# Reshaping a minibinder for a glycosyltransferase

The target is an Actinomycetes glycosyltransferase involved in cell wall biosynthesis.

Target sequence: MISVLLPSRGRPQSLSDSIDSLLDHADRPGCIEILTGADPDDPDTYEINLPWQAIPWTAPERYGYSRLHEYVNQLAAKASGDWLMLWNDDARMLNDGWDTAVHKQPPSVLWPYSNDIPTCNTFPIWPRAWTDHLGHVSLSPHCDSWIQYLGQTLGLHQRVDVHILHDRDDLTGGHNDQTRAESLAGYRTTDYGSAAMETARAADVATLKTLLNIA

Starting binder sequence: MKKLKKLIKKYFKIADKFFKGEESAEKAYEEAEKVSEEAFENPEVKKNKEITKKLKLANILEFIFSLLAANPDDKELKKKGEKKFKEIKKALK

Predicted complex (target, then binder):
């Protein structure tokens, strides 16, 4: 089972289309778990009919993009799949059998192909056991960068035959709405590169080296 | 086609036993996983979109059993799961 972590706000149709793309391209759609998260002041996100595999969760407060990891960490704590995947409501799965491609891989941080910056793993897929052991996905809003760092530093970061369209306004001319504007503002206010966060990422690497028996 | 009908019957037999209370959600999930592995490994499924579409619809039962196994005391979830099973059966008639 793959557990998809999908915080969303103010985009109910885009959310539905994004989820449908995951399920329509899966070989085993009954083995895809989609953990959706919405803000308590966003009643529209769950007014559309979502498939059975989409499990709704409402956050206790609006954390915003400066605390995106608060959504992701709590969604991950509810996951039951062997694999976790970061996902967005503006992302579309492109290739059939993406779930099979994931399940063929050894435990590592998997790197899908997307129209993002070529060196960035925007939609990482990784073992749930790592997150369960650490107690979090990320301690910074840059959850994708955090997971990519773990995989790269451990020597466990590899491509997977998964192809994703990320429909952002700066990549495709896609959605330019209030959610997009809030994302850009929140992104610029994080301390991911601080000494404290470098220490926290290094501590996660050390913990995972012990779990995985890596010298 | 005969193999498709056989695989769909396997999913429905597992669901019938579970919703009648004749086996646990955990066992239903384990059995459904084996049916899904058999279906996925079949090259005829990969080549035929109509067969694939039908098997993917029946495969939702695997998810239903996994969710009910994680929530064994949730009677409302079991009732919703049974309703979905009946809808799947009607769609695959």
């Amino acid at each position: 089972m793959i557990s998809v972590l999908l915080p969303s706000r103010g985009r109910p149709q885009s959310l539905s289309d994004s989820i449908d793309s995951l399920l329509d391209h899966a070989d085993r759609p009954g083995c895809i778990e989609i953990l959706t998260g919405a803000d308590p002041d966003d009643p529209d996100t769950y007014e559309i009919n979502l498939p059975w595999q989409a499990i709704p969760w409402t956050a206790p407060e609006r954390y915003g993009y400066s605390r995106l990891h608060e959504y992701v960490n709590q969604l991950a704590a509810k996951a039951s799949g062997d694999w976790l995947m970061l996902w967005n409501d503006d992302a579309r799965m492109l290739n059939d059998g993406w779930d099979t491609a994931v399940h063929k891989q050894p435990p590592s941080v998997l790197w899908p192909y997307s129209n993002d910056i070529p060196t960035c793993n925007t939609f990482p897929i990784w073992p749930r056991a790592w997150t369960d052991h650490l107690g979090h996905v990320s301690l910074s809003p840059h959850c994708d960068s955090w997971i990519q760092y773990l995989g790269q530093t451990l020597g466990l970061h590899q491509r997977v035959d998964v192809h994703i369209l990320h429909d952002r306004d700066d990549l495709t001319g896609g959605h330019n709405d209030q959610t997009r504007a809030e994302s850009l503002a929140g992104y610029r206010t994080t301390d991911y590169g601080s000494a404290a966060m470098e220490t926290a990422r290094a501590a996660d690497v050390a913990t995972l080296k012990t779990l995985l028996n890596i010298a | 086609m005969k193999k498709l009908k056989k695989l769909i019957k396997k999913y429905f037999k597992i669901a019938d036993k579970f919703f009648k209370g004749e086996e646990s959600a955990e066992k239903a999930y384990e059995e459904a996983e084996k049916v899904s592995e058999e279906a996925f490994e079949n090259p005829e499924v990969k080549k035929n979109k109509e067969i694939t579409k039908k098997l993917k619809l029946a495969n939702i039962l695997e998810f239903i059993f996994s969710l009910l196994a994680a929530n064994p005391d949730d009677k409302e979830l079991k009732k919703k799961g049974e309703k979905k099973f009946k809808e799947i059966k009607k769609a695959l008639k």

All structures and binding changes described here are computed predictions, not measurements.

## Phe63 to Arg

Q: Binder Phe63, in helix 4, rests against target Gly30, Glu33, Trp52, Gln53 and Ile55, with a backbone hydrogen bond to Gly30. What happens with Arg here?

A: The replacement is predicted to impair binding, and no reliable pose emerges. A flexible, charged chain probably cannot fill this partly nonpolar site as a ring does.

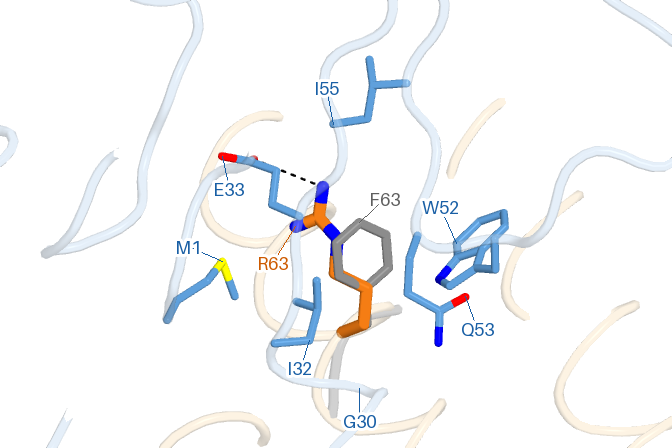
Phe63 to Arg near target Gly30, Trp52 and Ile55, with the old side chain gray, the new one orange and target residues blue. The close-ups each come from a single predicted structure, whose polar contacts are dashed; the text goes by what most predictions agree on, which may be fewer bonds.

## Lys56 to Leu

Q: Binder Lys56, in helix 4, hydrogen-bonds to the target's Ala26 backbone and lies against Asp27 and Pro29. How does Leu compare?

A: This design is predicted to bind far more weakly, with its placement uncertain. Lysine's particular reach and amine tip likely suit this loop, and Leu offers neither.

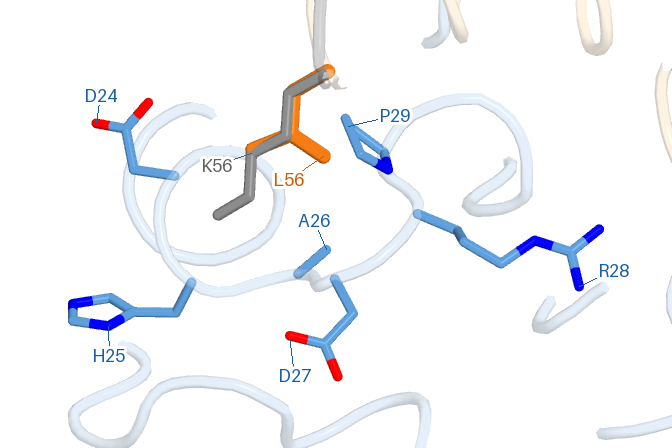
Lys56 to Leu, overlaid on the earlier pose by target Ala26, Asp27 and Pro29.

## Leu67 to Tyr

Q: Binder Leu67, in helix 4, touches target Trp52. What does Tyr do?

A: Tyr is predicted to improve binding, and this becomes the working design. The ring reaches both Trp52 and Ile55, plausibly covering more nonpolar surface, although binder Glu62 loses contact with target Cys31.

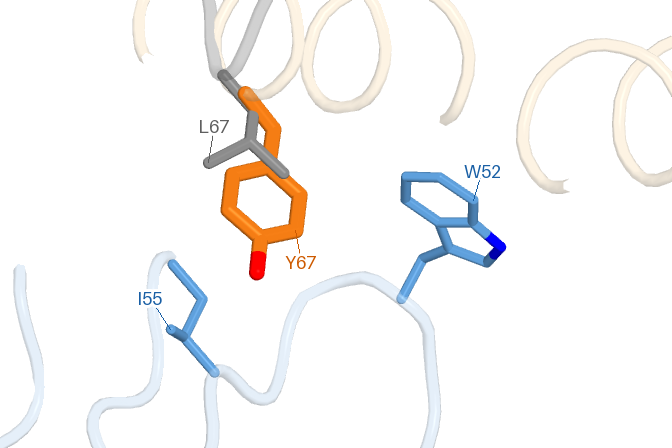
Leu67 to Tyr beside target Trp52 and Ile55.

## Ala70 to Arg

Q: Binder Ala70, further along helix 4, has no lasting target contact. What if it becomes Arg?

A: Tighter binding is predicted, so Arg70 joins the working design. It forms a salt bridge with target Glu33 and touches and hydrogen-bonds to Ser80. Its length apparently brings a positive charge to partners Ala cannot reach.

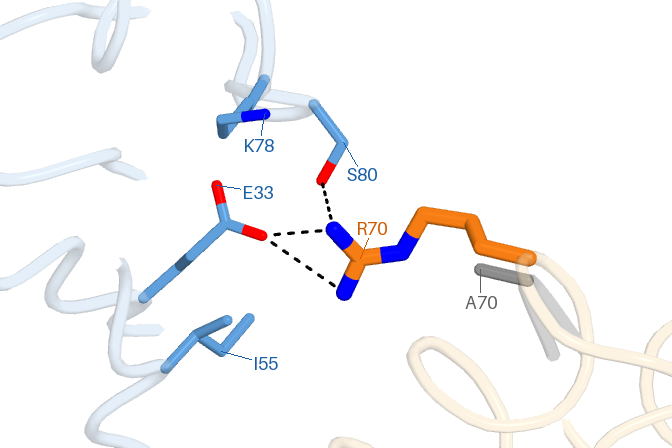
Ala70 to Arg near target Glu33 and Ser80.

## Ile60 to Leu, Glu62 to Arg, Ser66 to Asn

Q: In binder helix 4, Ile60 grazes target Gly30 and Gln53, Glu62 forms a salt bridge with Arg28, and Ser66 brushes Met1. How do Leu, Arg and Asn fare in their places?

A: Together they are predicted to be very harmful, leaving no dependable pose. Arg62 could repel target Arg28, but its effect is not isolated.

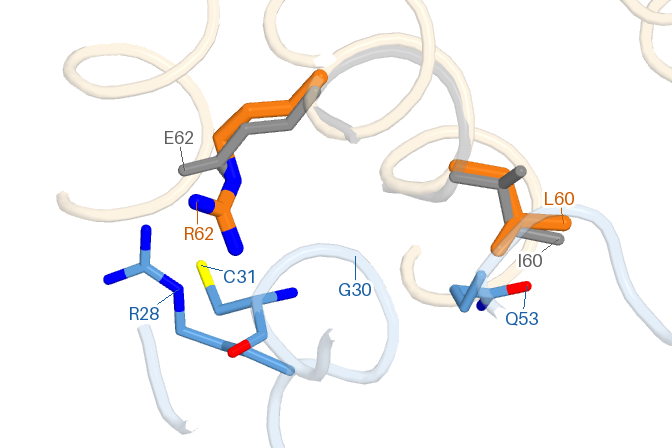
Glu62 to Arg and Ile60 to Leu, overlaid on the earlier pose near target Arg28, Gly30 and Gln53.

## Glu33 to Ile, Lys56 to Met, Tyr67 to Trp

Q: The binder's own Glu33, in helix 2, skims target Arg28, while Lys56 bonds to Ala26 and Tyr67 covers Trp52 and Ile55. What follows from Ile, Met and Trp, respectively?

A: Predicted binding falls sharply, and the pose is uncertain. Met, like Leu earlier, lacks lysine's amine, though the other replacements may contribute.

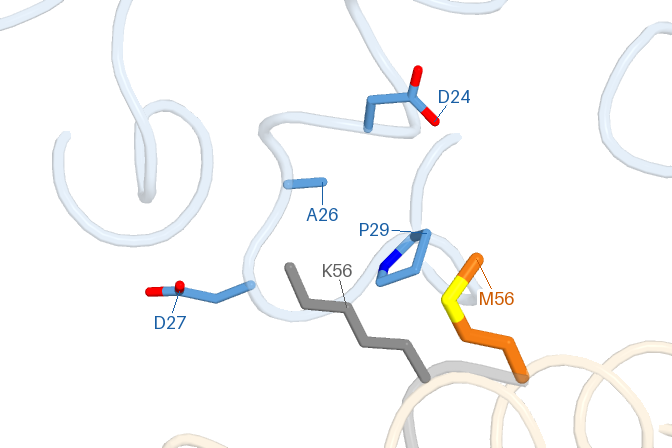
Lys56 to Met near target Ala26, Asp27 and Pro29.

## Leu7 to Phe

Q: Binder Leu7, in helix 1, makes no stable target contact. Does Phe matter here?

A: It is predicted to be harmless but no help, and is not kept. Phe also stays clear of the target.

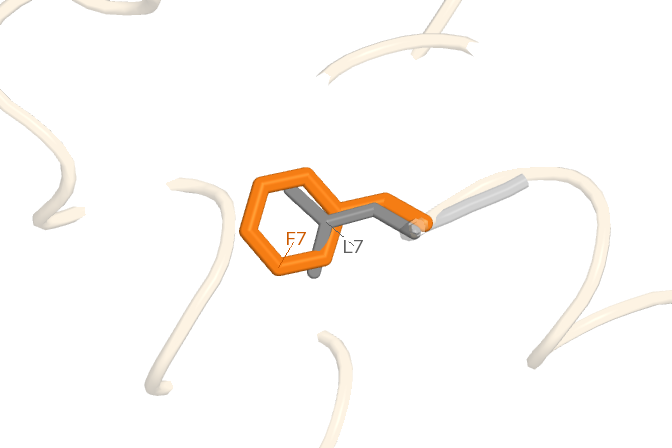
Leu7 to Phe, with no target residue close enough to draw.

## Glu23 to Ile

Q: Binder Glu23 sits in a loop, off the interface. What does nonpolar Ile do?

A: Predicted binding stays about the same, probably because Ile finds no target partner either. The working design keeps Glu.

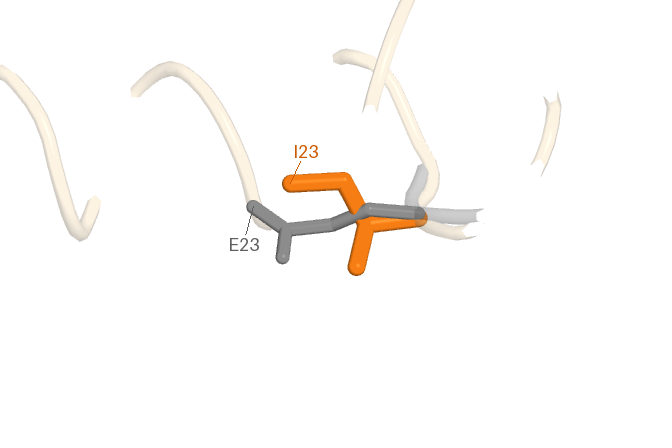
Glu23 to Ile, with no target residue nearby.

## Phe63 to Tyr, Ala69 to Ile, Arg70 to Ala

Q: Binder Phe63 fills the site by target Trp52, Ala69 has no steady partner, and Arg70 holds target Glu33 and Ser80. What do Tyr, Ile and Ala bring, respectively?

A: The trio is predicted to impair binding severely, and no trustworthy pose results. Ala70 cannot make the salt bridge, a plausible cost, but the blame may be shared.

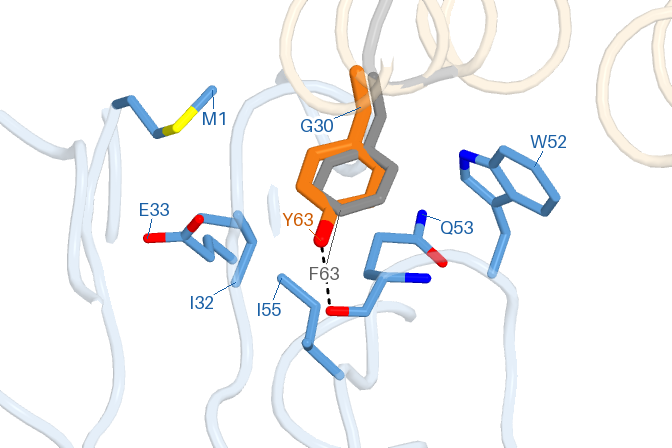
Phe63 to Tyr among target Gly30, Glu33, Trp52 and Ile55.

## Leu7 to Phe, Tyr29 to His, Glu37 to Asp

Q: Binder Leu7 is off the interface, while in helix 2 Tyr29 grazes target Met1 and Glu37 grazes Arg28. What happens with Phe, His and Asp, respectively?

A: The combination is predicted to be helpful, and all three enter the working design. Phe7 and His29 make no lasting target contacts, but Asp37 forms a salt bridge with Arg28. That arginine also gains a backbone-involving hydrogen bond with binder Glu33 and contact with binder Ser36. The shorter acid may position its charge better, although only Phe7 has been tried alone.

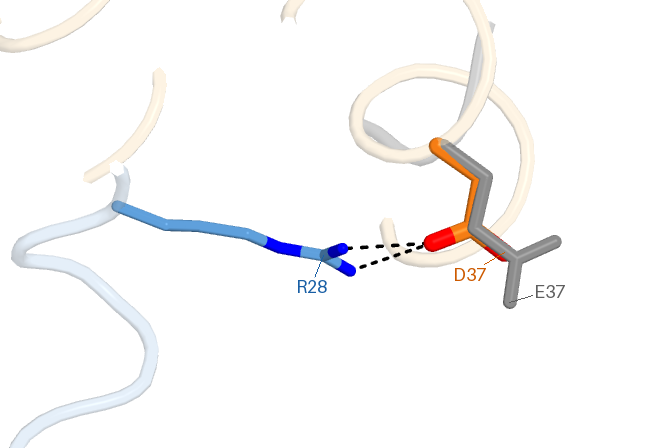
Glu37 to Asp beside target Arg28.

## Thr52 to Lys

Q: Binder Thr52, in helix 4, has no regular target contact. How does Lys perform?

A: It is predicted to leave binding essentially unchanged and is not adopted. Lys52 does form a salt bridge with target Asp27, so the contacts alone do not explain the result.

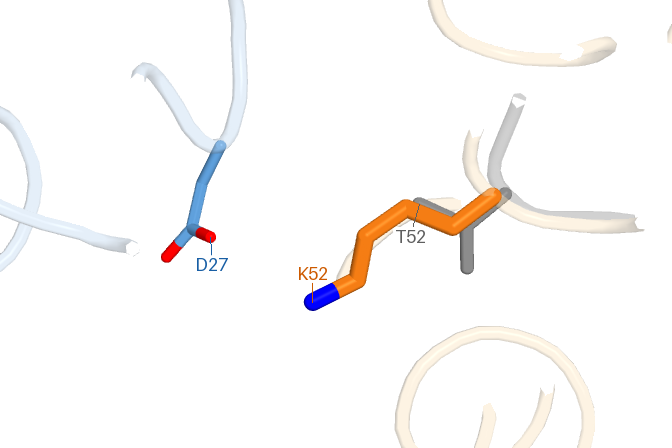
Thr52 to Lys beside target Asp27.

## Phe18 to Val, Glu23 to Ile, Lys93 to Ser

Q: Binder Phe18 in helix 1, loop residue Glu23 and terminal Lys93 all lack steady target contacts. What comes of Val, Ile and Ser there?

A: The set is predicted to be harmless, with no gain, and is left behind. None of the new residues engages the target.

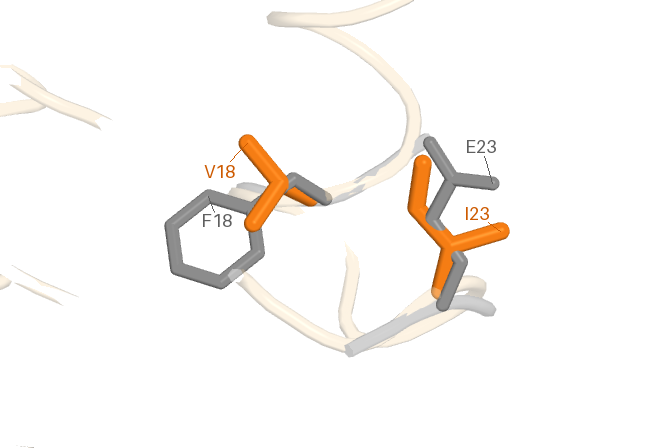
Phe18 to Val and Glu23 to Ile, with no target residue in range.

## Phe63 to Trp, Ser66 to Asn, Leu77 to His

Q: Binder Phe63 and helix 5's Leu77 both touch target Trp52, and Ser66 brushes Met1. How do Trp63, Asn66 and His77 compare?

A: Much weaker binding is predicted. Trp63 gains a hydrogen bond to the target's Ile32 backbone but loses target Glu33, and Asn66 still only brushes Met1. His77 and binder Tyr67 both lose Trp52, while binder Glu33 and Ser36 lose Arg28. Disturbed packing probably outweighs the new bond.

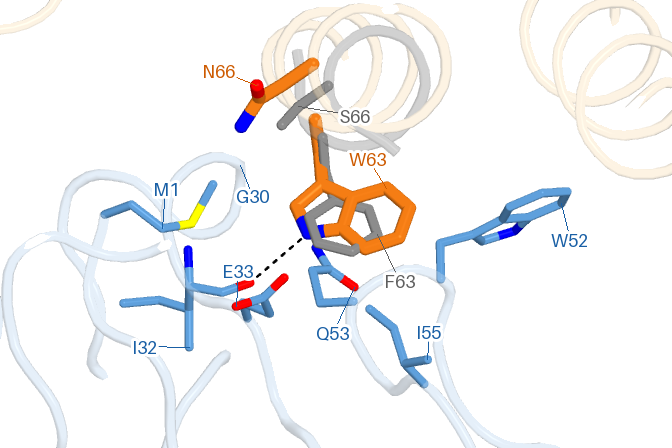
Phe63 to Trp and Ser66 to Asn near target Met1, Ile32 and Trp52.

## Phe40 to Val, Lys56 to Arg, Phe63 to Leu

Q: Binder Phe40, in helix 2, leans on target Arg28, Lys56 bonds to Ala26, and Phe63 sits by Trp52. What about Val, Arg and Leu, respectively?

A: This design is predicted to bind much more weakly and has no convincing pose. Two rings disappear, and Arg may not reproduce lysine's fit despite its charge; these effects cannot be separated.

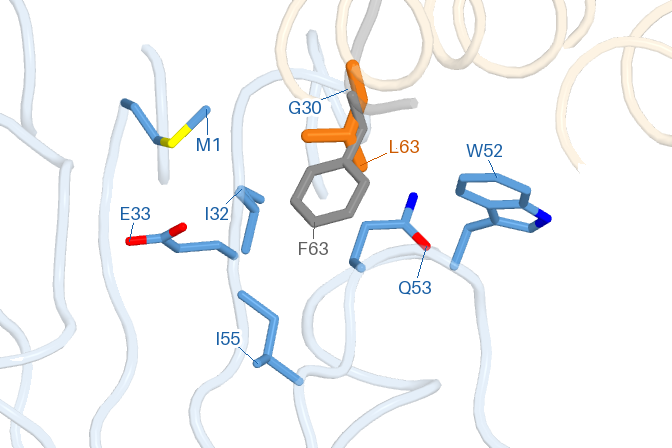
Phe63 to Leu near target Gly30, Trp52 and Ile55.

## Glu33 to Asp, Arg70 to Asn, Lys84 to Leu

Q: Binder Glu33 hydrogen-bonds with target Arg28, Arg70 pairs with target Glu33, and helix 5's Lys84 lies against Trp52. What results from Asp, Asn and Leu, respectively?

A: They are predicted to be strongly harmful, with the binder's placement unresolved. Short, neutral Asn70 cannot keep the salt bridge, which is one possible cause.

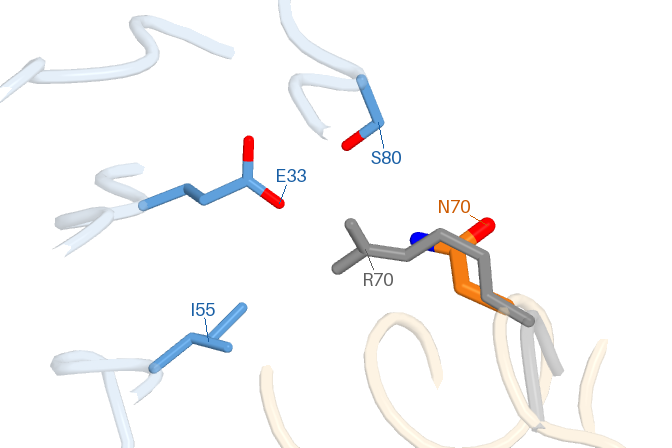
Arg70 to Asn, overlaid on the earlier pose near target Glu33 and Ser80.

## Asp37 to Gln, Phe63 to Tyr, Ile64 to Leu

Q: Binder Asp37 pairs with target Arg28, while Phe63 and Ile64 both touch Trp52. How do Gln, Tyr and Leu do in their places?

A: The replacements are predicted to impair binding greatly. Tyr63 keeps the ring's contacts, adding target Met1, a hydrogen bond to target Glu33 and a backbone bond to Gly30. Leu64 still touches Trp52. Neutral Gln37, however, only skims Arg28, which also loses binder Glu33 and Ser36. That loosened grip may account for the drop.

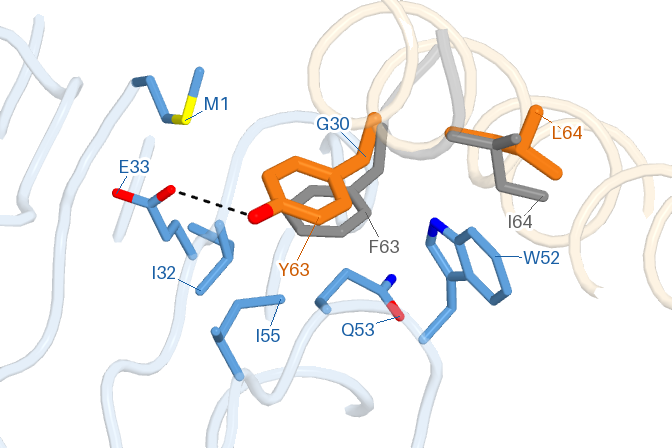
Phe63 to Tyr and Ile64 to Leu near target Gly30, Glu33 and Trp52.

## Asp16 to Glu, Tyr67 to Leu, Arg70 to Val

Q: Binder Asp16, in helix 1, is off the interface, Tyr67 covers target Trp52 and Ile55, and Arg70 holds target Glu33 and Ser80. What do Glu, Leu and Val change, respectively?

A: A large loss of binding is predicted. Leu67 retains only Trp52, and neither Val70 nor Glu16 engages the target. Undoing two earlier gains is the likely reason.

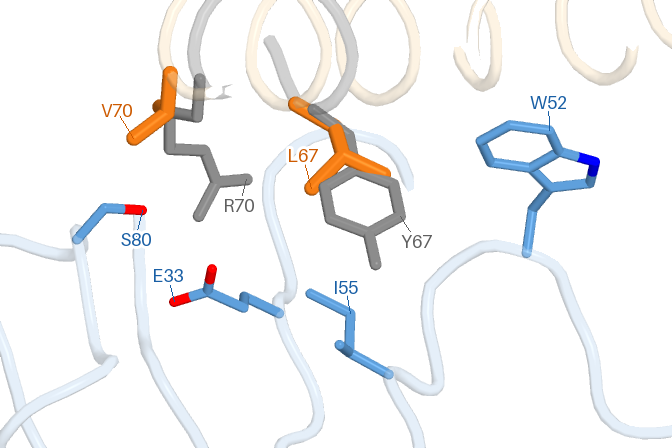
Tyr67 to Leu and Arg70 to Val near target Glu33, Trp52, Ile55 and Ser80.

## Lys93 to Ser

Q: Binder Lys93 ends the chain without a steady target contact. What does Ser do by itself?

A: It is predicted to make no real difference and is not kept. Ser93 likewise remains off the interface.

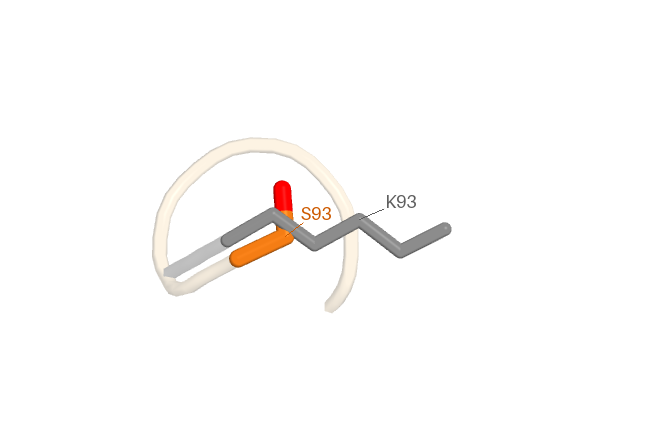
Lys93 to Ser, with no target residue close by.

## What this target wants from a binder

The best design carries Leu7 to Phe, Tyr29 to His, Glu37 to Asp, Leu67 to Tyr and Ala70 to Arg. It is predicted to bind far more tightly than the start, with a confidently modelled interface.

Final binder sequence: MKKLKKFIKKYFKIADKFFKGEESAEKAHEEAEKVSDEAFENPEVKKNKEITKKLKLANILEFIFSYLARNPDDKELKKKGEKKFKEIKKALK

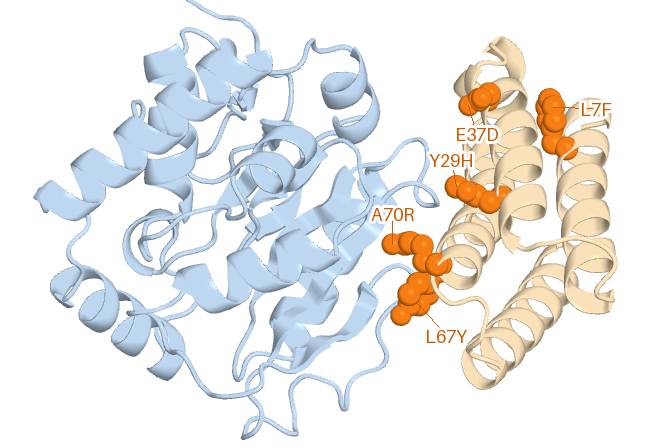
The final complex, with the target pale blue, the binder pale orange and the changed side chains as orange spheres.

The predictions favor aromatic rings over the target's Trp52 and Ile55: binder Phe63 and Tyr67, with Ile64, Leu77 and Lys84 also lining Trp52. On one side, they favor long, positive Arg70, reaching target Glu33 and Ser80. On the other, binder Lys56 and Asn59 hydrogen-bond to the target's backbone at Ala26 and Gly30. Target Arg28 appears to want acidic partners, binder Asp37 and Glu62, supported by binder Glu33, Ser36 and Phe40.

The predictions argue against Arg at binder position 63 and Leu at 56. Other replacements at those sites, and loss of the native charge at 62 or the introduced charges at 37 and 70, also look risky, though that evidence comes from combined replacements. Changes away from the interface offer little on their own, and an added salt bridge or hydrogen bond does not guarantee tighter predicted binding.